An aspartate on a loop of the target, a bacterial PIN domain-containing protein, stands out in this site: the starting antibody meets it with both aromatic rings and a positive charge. Beyond it lie many glutamates and a hydrophobic patch formed by helices. All structures here are modeled, and every verdict on binding is a prediction drawn from them, not a measurement.

Target sequence: MVMVFLDSNTIIYLSKELIEIETIFSDDEEYAVSVITYMEVLGYDFDSNEEREFIEELLSSLTIIYIDEAISNKVIELKKVVKIKLPDAIICATTILYNSVLITNDIRLKNIQELKLNLIGI

Starting antibody Fv: VH: EVQLVQSGAEVKKPGSSVKVSCKASGYTFNNFGISWVRQAPGQGLEWMGEIRIRNGATYYAQKFQGRVTITADESTSTAYMELSSLRSEDTAVYYCARSIIVIGIGLAYWGQGTLVTVSS VL: NFMLTQPHSVSESPGKTVTISCTRSSGSINRRSLQWYQQRPGSAPTTVIYRGNKRPSGVPDRFSGSIDSSSNSASLTISGLKTEDEADYYCQSYDVSLKVMVFGGGTKLTVL

The prefixes H: and L: mark the antibody's heavy and light chains, while target residues, such as that aspartate, Asp27, carry none. Numbering runs sequentially along each chain and follows no antibody scheme. Each mutant is made from, and compared with, the working design, the best so far.

The first mutant combines H:R98H and H:I101T in CDR-H3, where H:Arg98 forms a salt bridge with Asp27 and H:Ile101 rests against Ser61. It ranks about the same, so neither substitution is kept. Both new residues lack lasting target contacts, but H:Arg52 gains a hydrogen bond to Ser60 and the H:Val102 backbone gains one to Ser61, which may offset the losses.

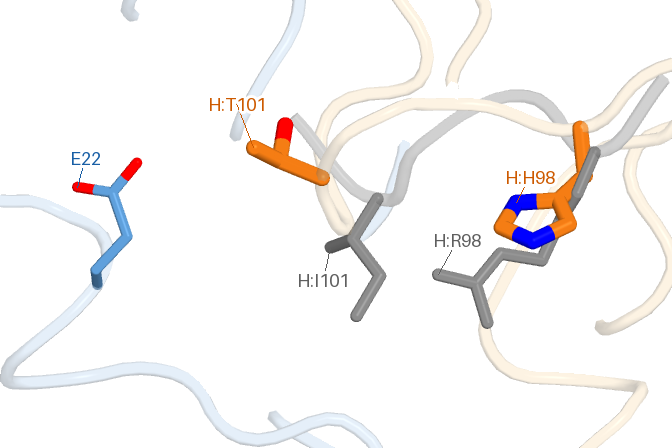
H:I101T and H:R98H are shown with Glu22, with old side chains in gray, new ones in orange and target residues in blue. Throughout, dashed lines are the polar contacts of just the one model drawn; only those that persist from model to model count as bonds in the text.

H:N31Y replaces a CDR-H1 asparagine that hydrogen-bonds to the Glu29 backbone, and L:K54R replaces a CDR-L2 lysine paired with Glu20. The predicted effect is strongly negative, and no reliable pose emerges. Arginine preserves the charge, so the bulky tyrosine is a plausible cause, though the two changes cannot be separated.

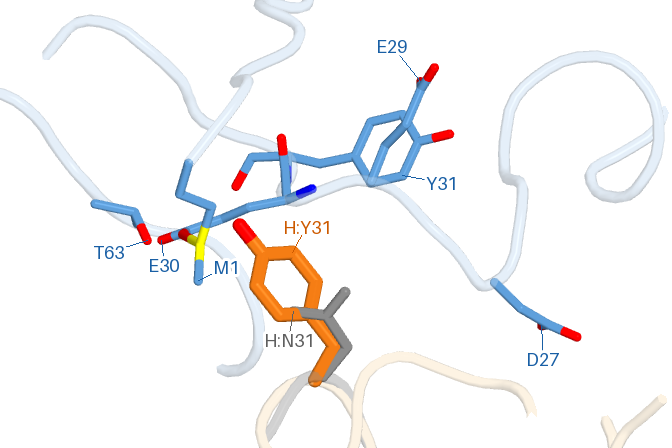
H:N31Y is shown with Asp27, Glu29, Glu30 and Tyr31.

Next come L:R32S and L:V96N. In CDR-L1, L:Arg32 hydrogen-bonds to the Ser15 backbone and lies against Glu17 in a salt bridge, while L:Val96 in CDR-L3 touches Glu53. This mutant ranks far lower, and its placement on the target is uncertain. Serine has neither arginine's reach nor its charge, which may account for part of the drop.

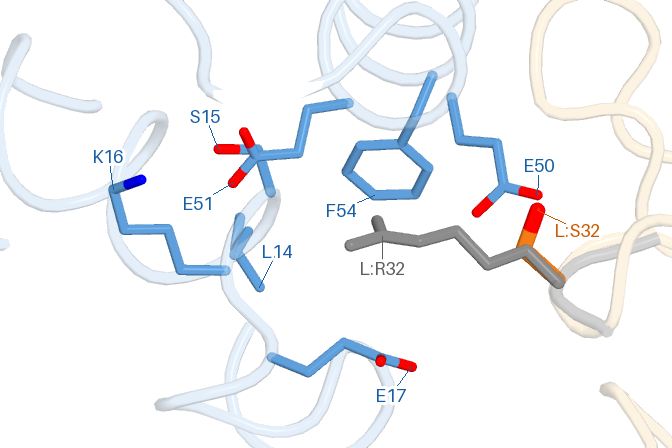
L:R32S is shown with Ser15, Glu17 and Phe54.

H:N31R, H:I101W, L:R32Q and L:Y50Q together alter the partners of Glu29, Ser61, Glu17 and Glu22, respectively. The framework residue L:Tyr50 both touches Glu22 and hydrogen-bonds to it. The mutant ranks lower. With no dependable pose and so many changes, the cause stays open.

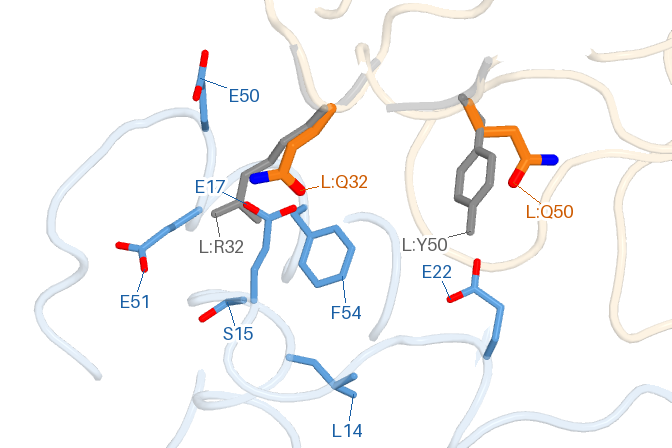
L:R32Q and L:Y50Q appear with Ser15, Glu17 and Glu22.

Another mutant joins H:N31T, H:R98N, L:R32G and L:R51S. Besides the partners of Glu29, Asp27 and Glu17, it changes L:Arg51 in CDR-L2, which bridges Glu20 and Glu22 and leans on Ile21. The predicted effect is large and negative. No trustworthy pose is found, but removing so much positive charge probably suits this acidic surface poorly.

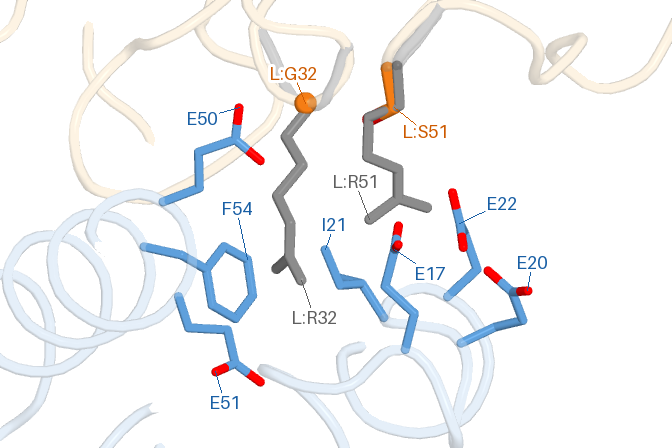
L:R32G and L:R51S appear with Glu17, Glu20, Ile21 and Glu22.

H:I103N changes a CDR-H3 residue that only grazes Phe54 and Glu57, and L:V96R changes the valine against Glu53. The pair ranks far lower and cannot be placed with confidence. Either substitution could be responsible, but adding a positive charge near a glutamate evidently does not guarantee a gain.

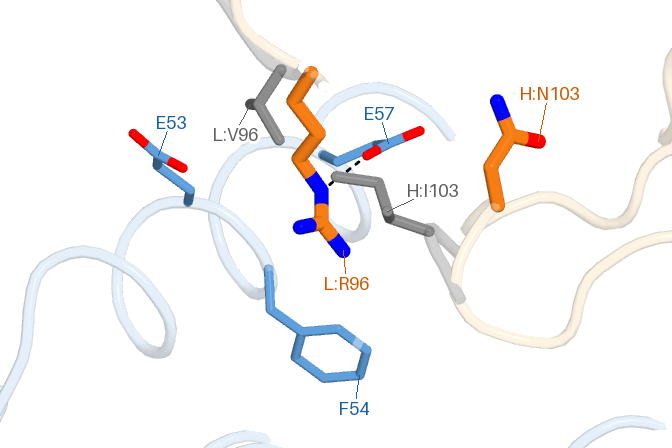
L:V96R and H:I103N are shown with Glu53, Phe54 and Glu57.

H:N31R and L:K54Y revisit the hydrogen bond to the Glu29 backbone and the salt bridge with Glu20. The predicted effect is sharply negative, with the pose unresolved. Tyrosine cannot supply lysine's charge, and arginine may be too long to reproduce asparagine's backbone contact.

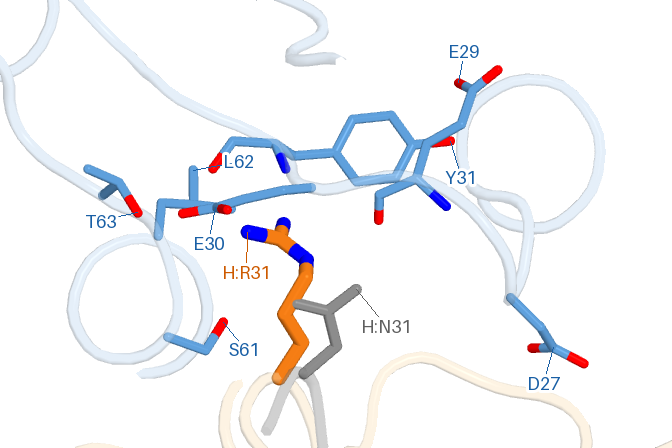
H:N31R is shown with Asp27, Glu29, Glu30 and Tyr31.

L:R31N and L:R32K replace the neighboring CDR-L1 arginines that both pair with Glu17. This mutant ranks far lower. Its contacts cannot be read reliably, but a lone lysine seems a poor stand-in for these arginines, whose broad guanidinium groups can donate hydrogen bonds in several directions.

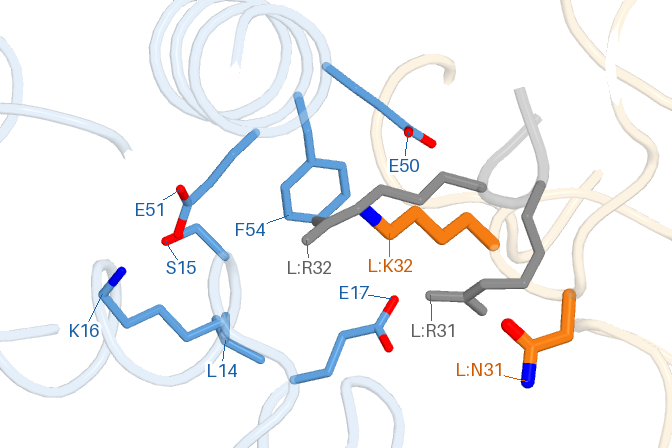
L:R32K and L:R31N appear with Ser15, Glu17 and Glu50.

H:G104S adds a side chain at a CDR-H3 position with no lasting target contact, while L:V96H replaces the valine on Glu53. The mutant ranks higher and becomes the working design. L:His96 lies against both Glu53 and Glu57, and H:Ser104 brushes Glu57. Elsewhere, H:Ile101 reaches Ile21, H:Ile103 reaches Leu58 and L:Arg32 meets Phe54. A polar ring may suit the glutamates better than valine, and serine may steady its loop, but the credit belongs to the pair.

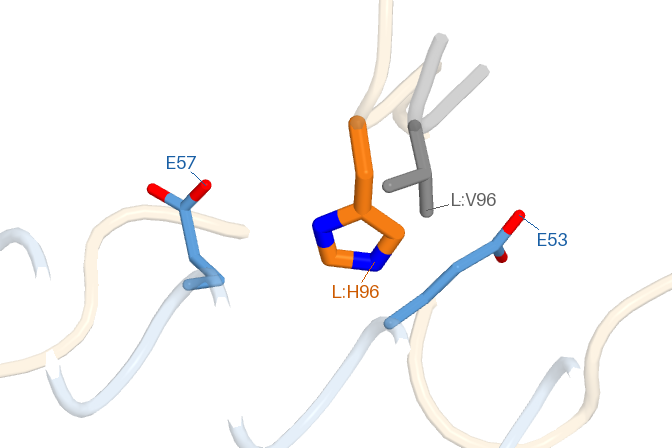
L:V96H is shown with Glu53 and Glu57.

In this working design, H:Val102 sits against Phe25, and L:Lys99 in CDR-L3 forms a salt bridge with Glu57. With H:V102Q and L:K99N, the predicted effect is negative. The glutamine only skims Phe54, Leu58 and Ser61, the asparagine hardly reaches Glu57, and L:Arg51 trades Glu20 and Glu22 for Glu17. Losing both hydrophobic packing and charge pairing is the likely cost.

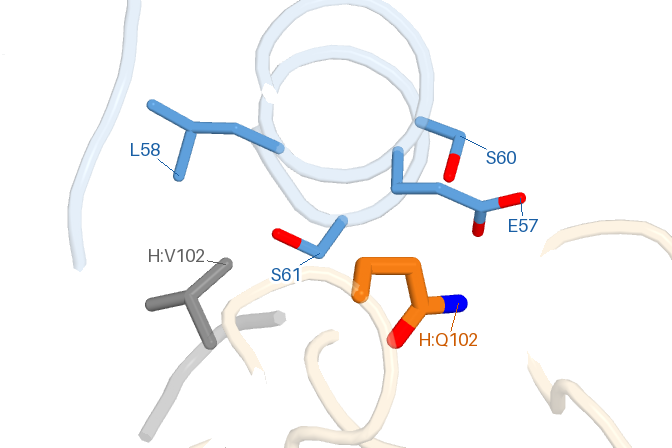
H:V102Q is shown with Glu57, Leu58, Ser60 and Ser61.

H:Y109D alters a CDR-H3 tyrosine at the fringe of Asp27, and L:R51T removes the arginine contacting Glu20, Ile21 and Glu22. The result ranks far lower, without a credible pose. Both substitutions make the antibody more negative near target carboxylates, so poorer charge matching is a reasonable explanation.

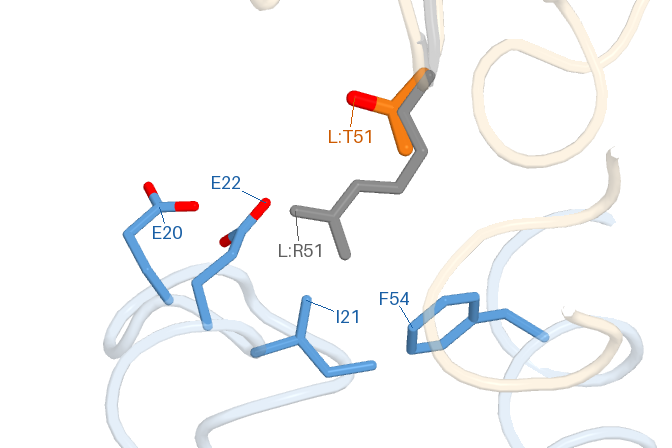
L:R51T appears with Glu20, Ile21 and Glu22.

L:R31S removes a salt bridge partner of Glu17, and L:H96K replaces the histidine against Glu53 and Glu57. Here the predicted effect is strongly negative. The pose is too uncertain to explain why, though a charge added in CDR-L3 apparently does not make up for what is removed.

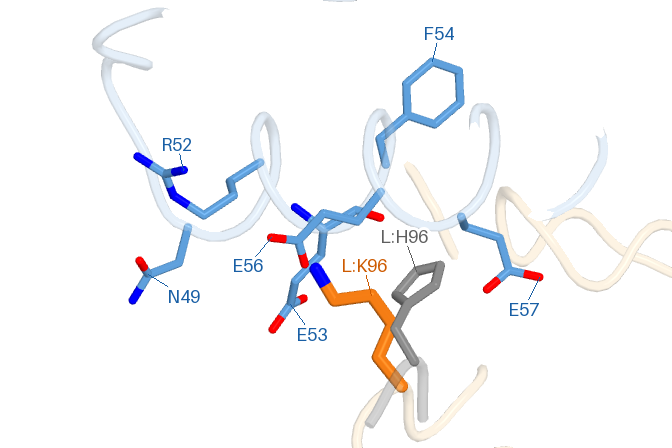
L:H96K is shown with Glu53, Glu56 and Glu57.

H:F32R replaces a CDR-H1 ring resting on Asp27, and H:I105F enlarges a CDR-H3 residue in faint contact with Glu57. The predicted effect is positive, and both are carried forward. H:Arg32 forms a salt bridge with Asp27 and a hydrogen bond to the Ser26 backbone, while H:Phe105 settles against Phe54 and Glu57. Charge meeting charge and ring meeting ring could each help, even though L:Arg32 loses its salt bridge with Glu17.

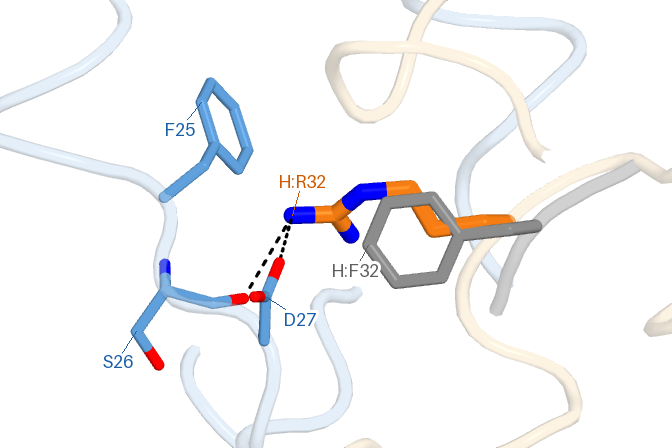
H:F32R is shown with Phe25, Ser26 and Asp27.

The next mutant carries H:T28S and L:H96F. In CDR-H1, H:Thr28 shares a backbone hydrogen bond with Asp27, touches Asp28 and bonds to its backbone; L:His96 now rests on Glu53. The mutant ranks lower. Serine keeps only the Asp27 bond, and phenylalanine covers Glu53 and Glu57. The loss of the Asp28 contacts may matter, as may a nonpolar ring between carboxylates.

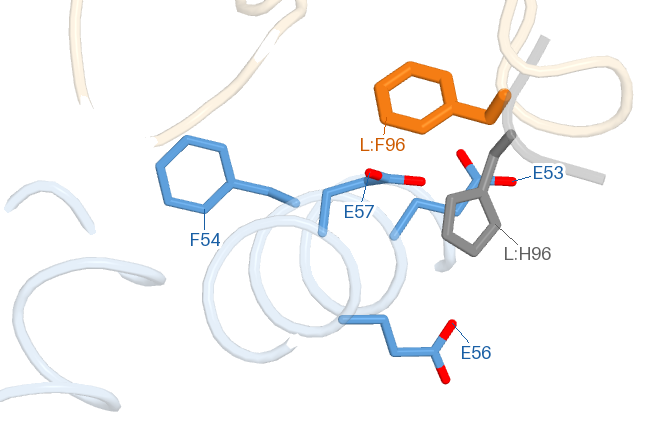
L:H96F appears with Glu53, Phe54 and Glu57.

H:T28S returns alongside H:R54I, H:I103A and L:N53T. H:Thr28 holds Asp27 and Asp28, and H:Arg54 in CDR-H2 only brushes Glu30, Ser61, Leu62 and Thr63. H:Ile103 now nestles among Ile21, Phe54, Glu57 and Leu58, while L:Asn53 in CDR-L2 has no stable contact. This mutant ranks higher, and all four substitutions enter the working design.

H:Ile54 fits against Ser61 and Thr63, and H:Ser28 keeps the Asp27 bond while touching Met1. H:Asn31 shifts to Glu30 and Tyr31, and H:Val2 meets Asp27. Neither H:Ala103 nor L:Thr53 holds a target contact. A compact isoleucine may serve better than a loosely engaged arginine, but no substitution is isolated, and the contacts do not establish why losing H:Ile103 is tolerated.

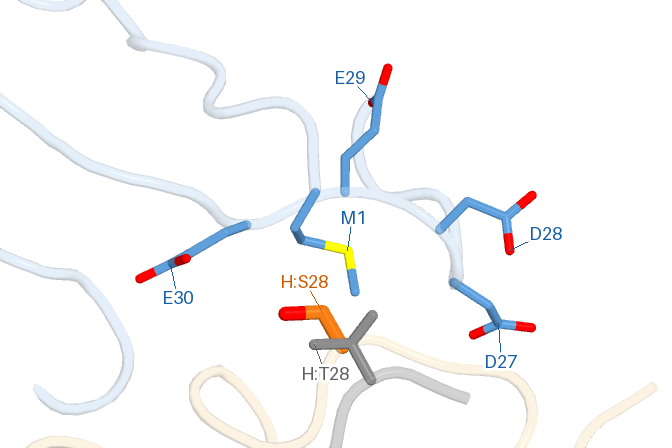
H:T28S is shown with Met1, Asp27 and Asp28.

L:R31S and L:H96K are repeated on this new background, where L:Arg31 still pairs with Glu17 and L:His96 touches Glu53 and Glu57. The predicted effect is negative, so the working design stands. L:Lys96 forms a salt bridge with Glu53 but leaves Glu57, L:Ser31 makes no lasting contact, and L:Arg32 also loses its bridge to Glu17. These losses probably outweigh the new charge pair.

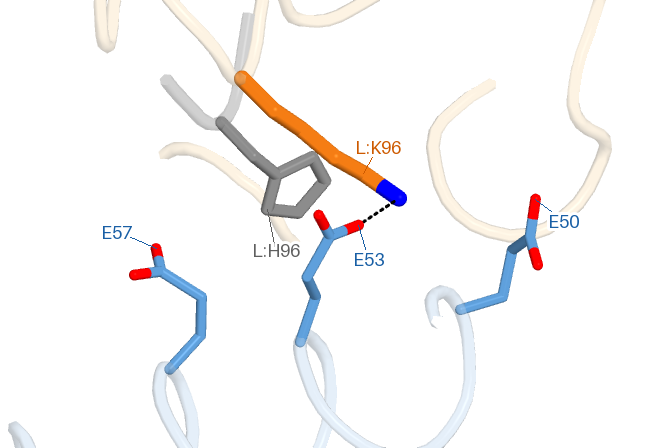
L:H96K is shown with Glu50, Glu53 and Glu57.

The best design overall carries H:T28S, H:F32R, H:R54I, H:I103A, H:G104S, H:I105F, L:N53T and L:V96H. It ranks far higher than the start, and its interface is predicted with confidence.

Final design: VH: EVQLVQSGAEVKKPGSSVKVSCKASGYSFNNRGISWVRQAPGQGLEWMGEIRIINGATYYAQKFQGRVTITADESTSTAYMELSSLRSEDTAVYYCARSIIVASFGLAYWGQGTLVTVSS VL: NFMLTQPHSVSESPGKTVTISCTRSSGSINRRSLQWYQQRPGSAPTTVIYRGTKRPSGVPDRFSGSIDSSSNSASLTISGLKTEDEADYYCQSYDHSLKVMVFGGGTKLTVL

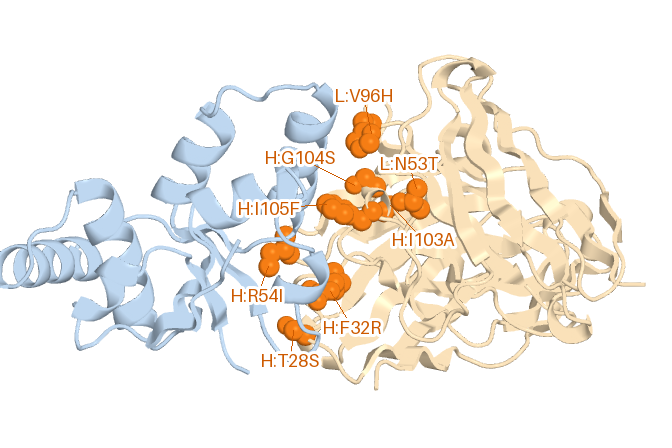
The final complex shows the target in pale blue and the antibody in pale orange, with side chains that differ from the start as orange spheres.

Against this target, the predictions favor well-placed positive charges around a hydrophobic center. H:Arg32 and H:Arg98 pair with Asp27, supported by packing from H:Tyr27 and a backbone bond from H:Ser28. L:Arg31, L:Arg32, L:Arg51 and L:Lys54 cover Glu17 and Glu20, and L:Tyr50 hydrogen-bonds to Glu22. Glu57 takes charged partners in H:Arg52 and L:Lys99 and polar ones in H:Ser104 and L:His96. The patch of Ile21, Phe25, Phe54 and Leu58 is met by nonpolar H:Ile101 and aromatic H:Phe105, while H:Ile54 offers compact packing at Ser61 and Thr63.

Because the substitutions come in groups, the cautions are inferences too. The predictions favor keeping asparagine at H:31, valine at H:102 and histidine at L:96, and avoiding a new acid beside Asp27. Most consistently, they favor preserving the light chain's basic contact residues: every mutant that replaces one ranks lower.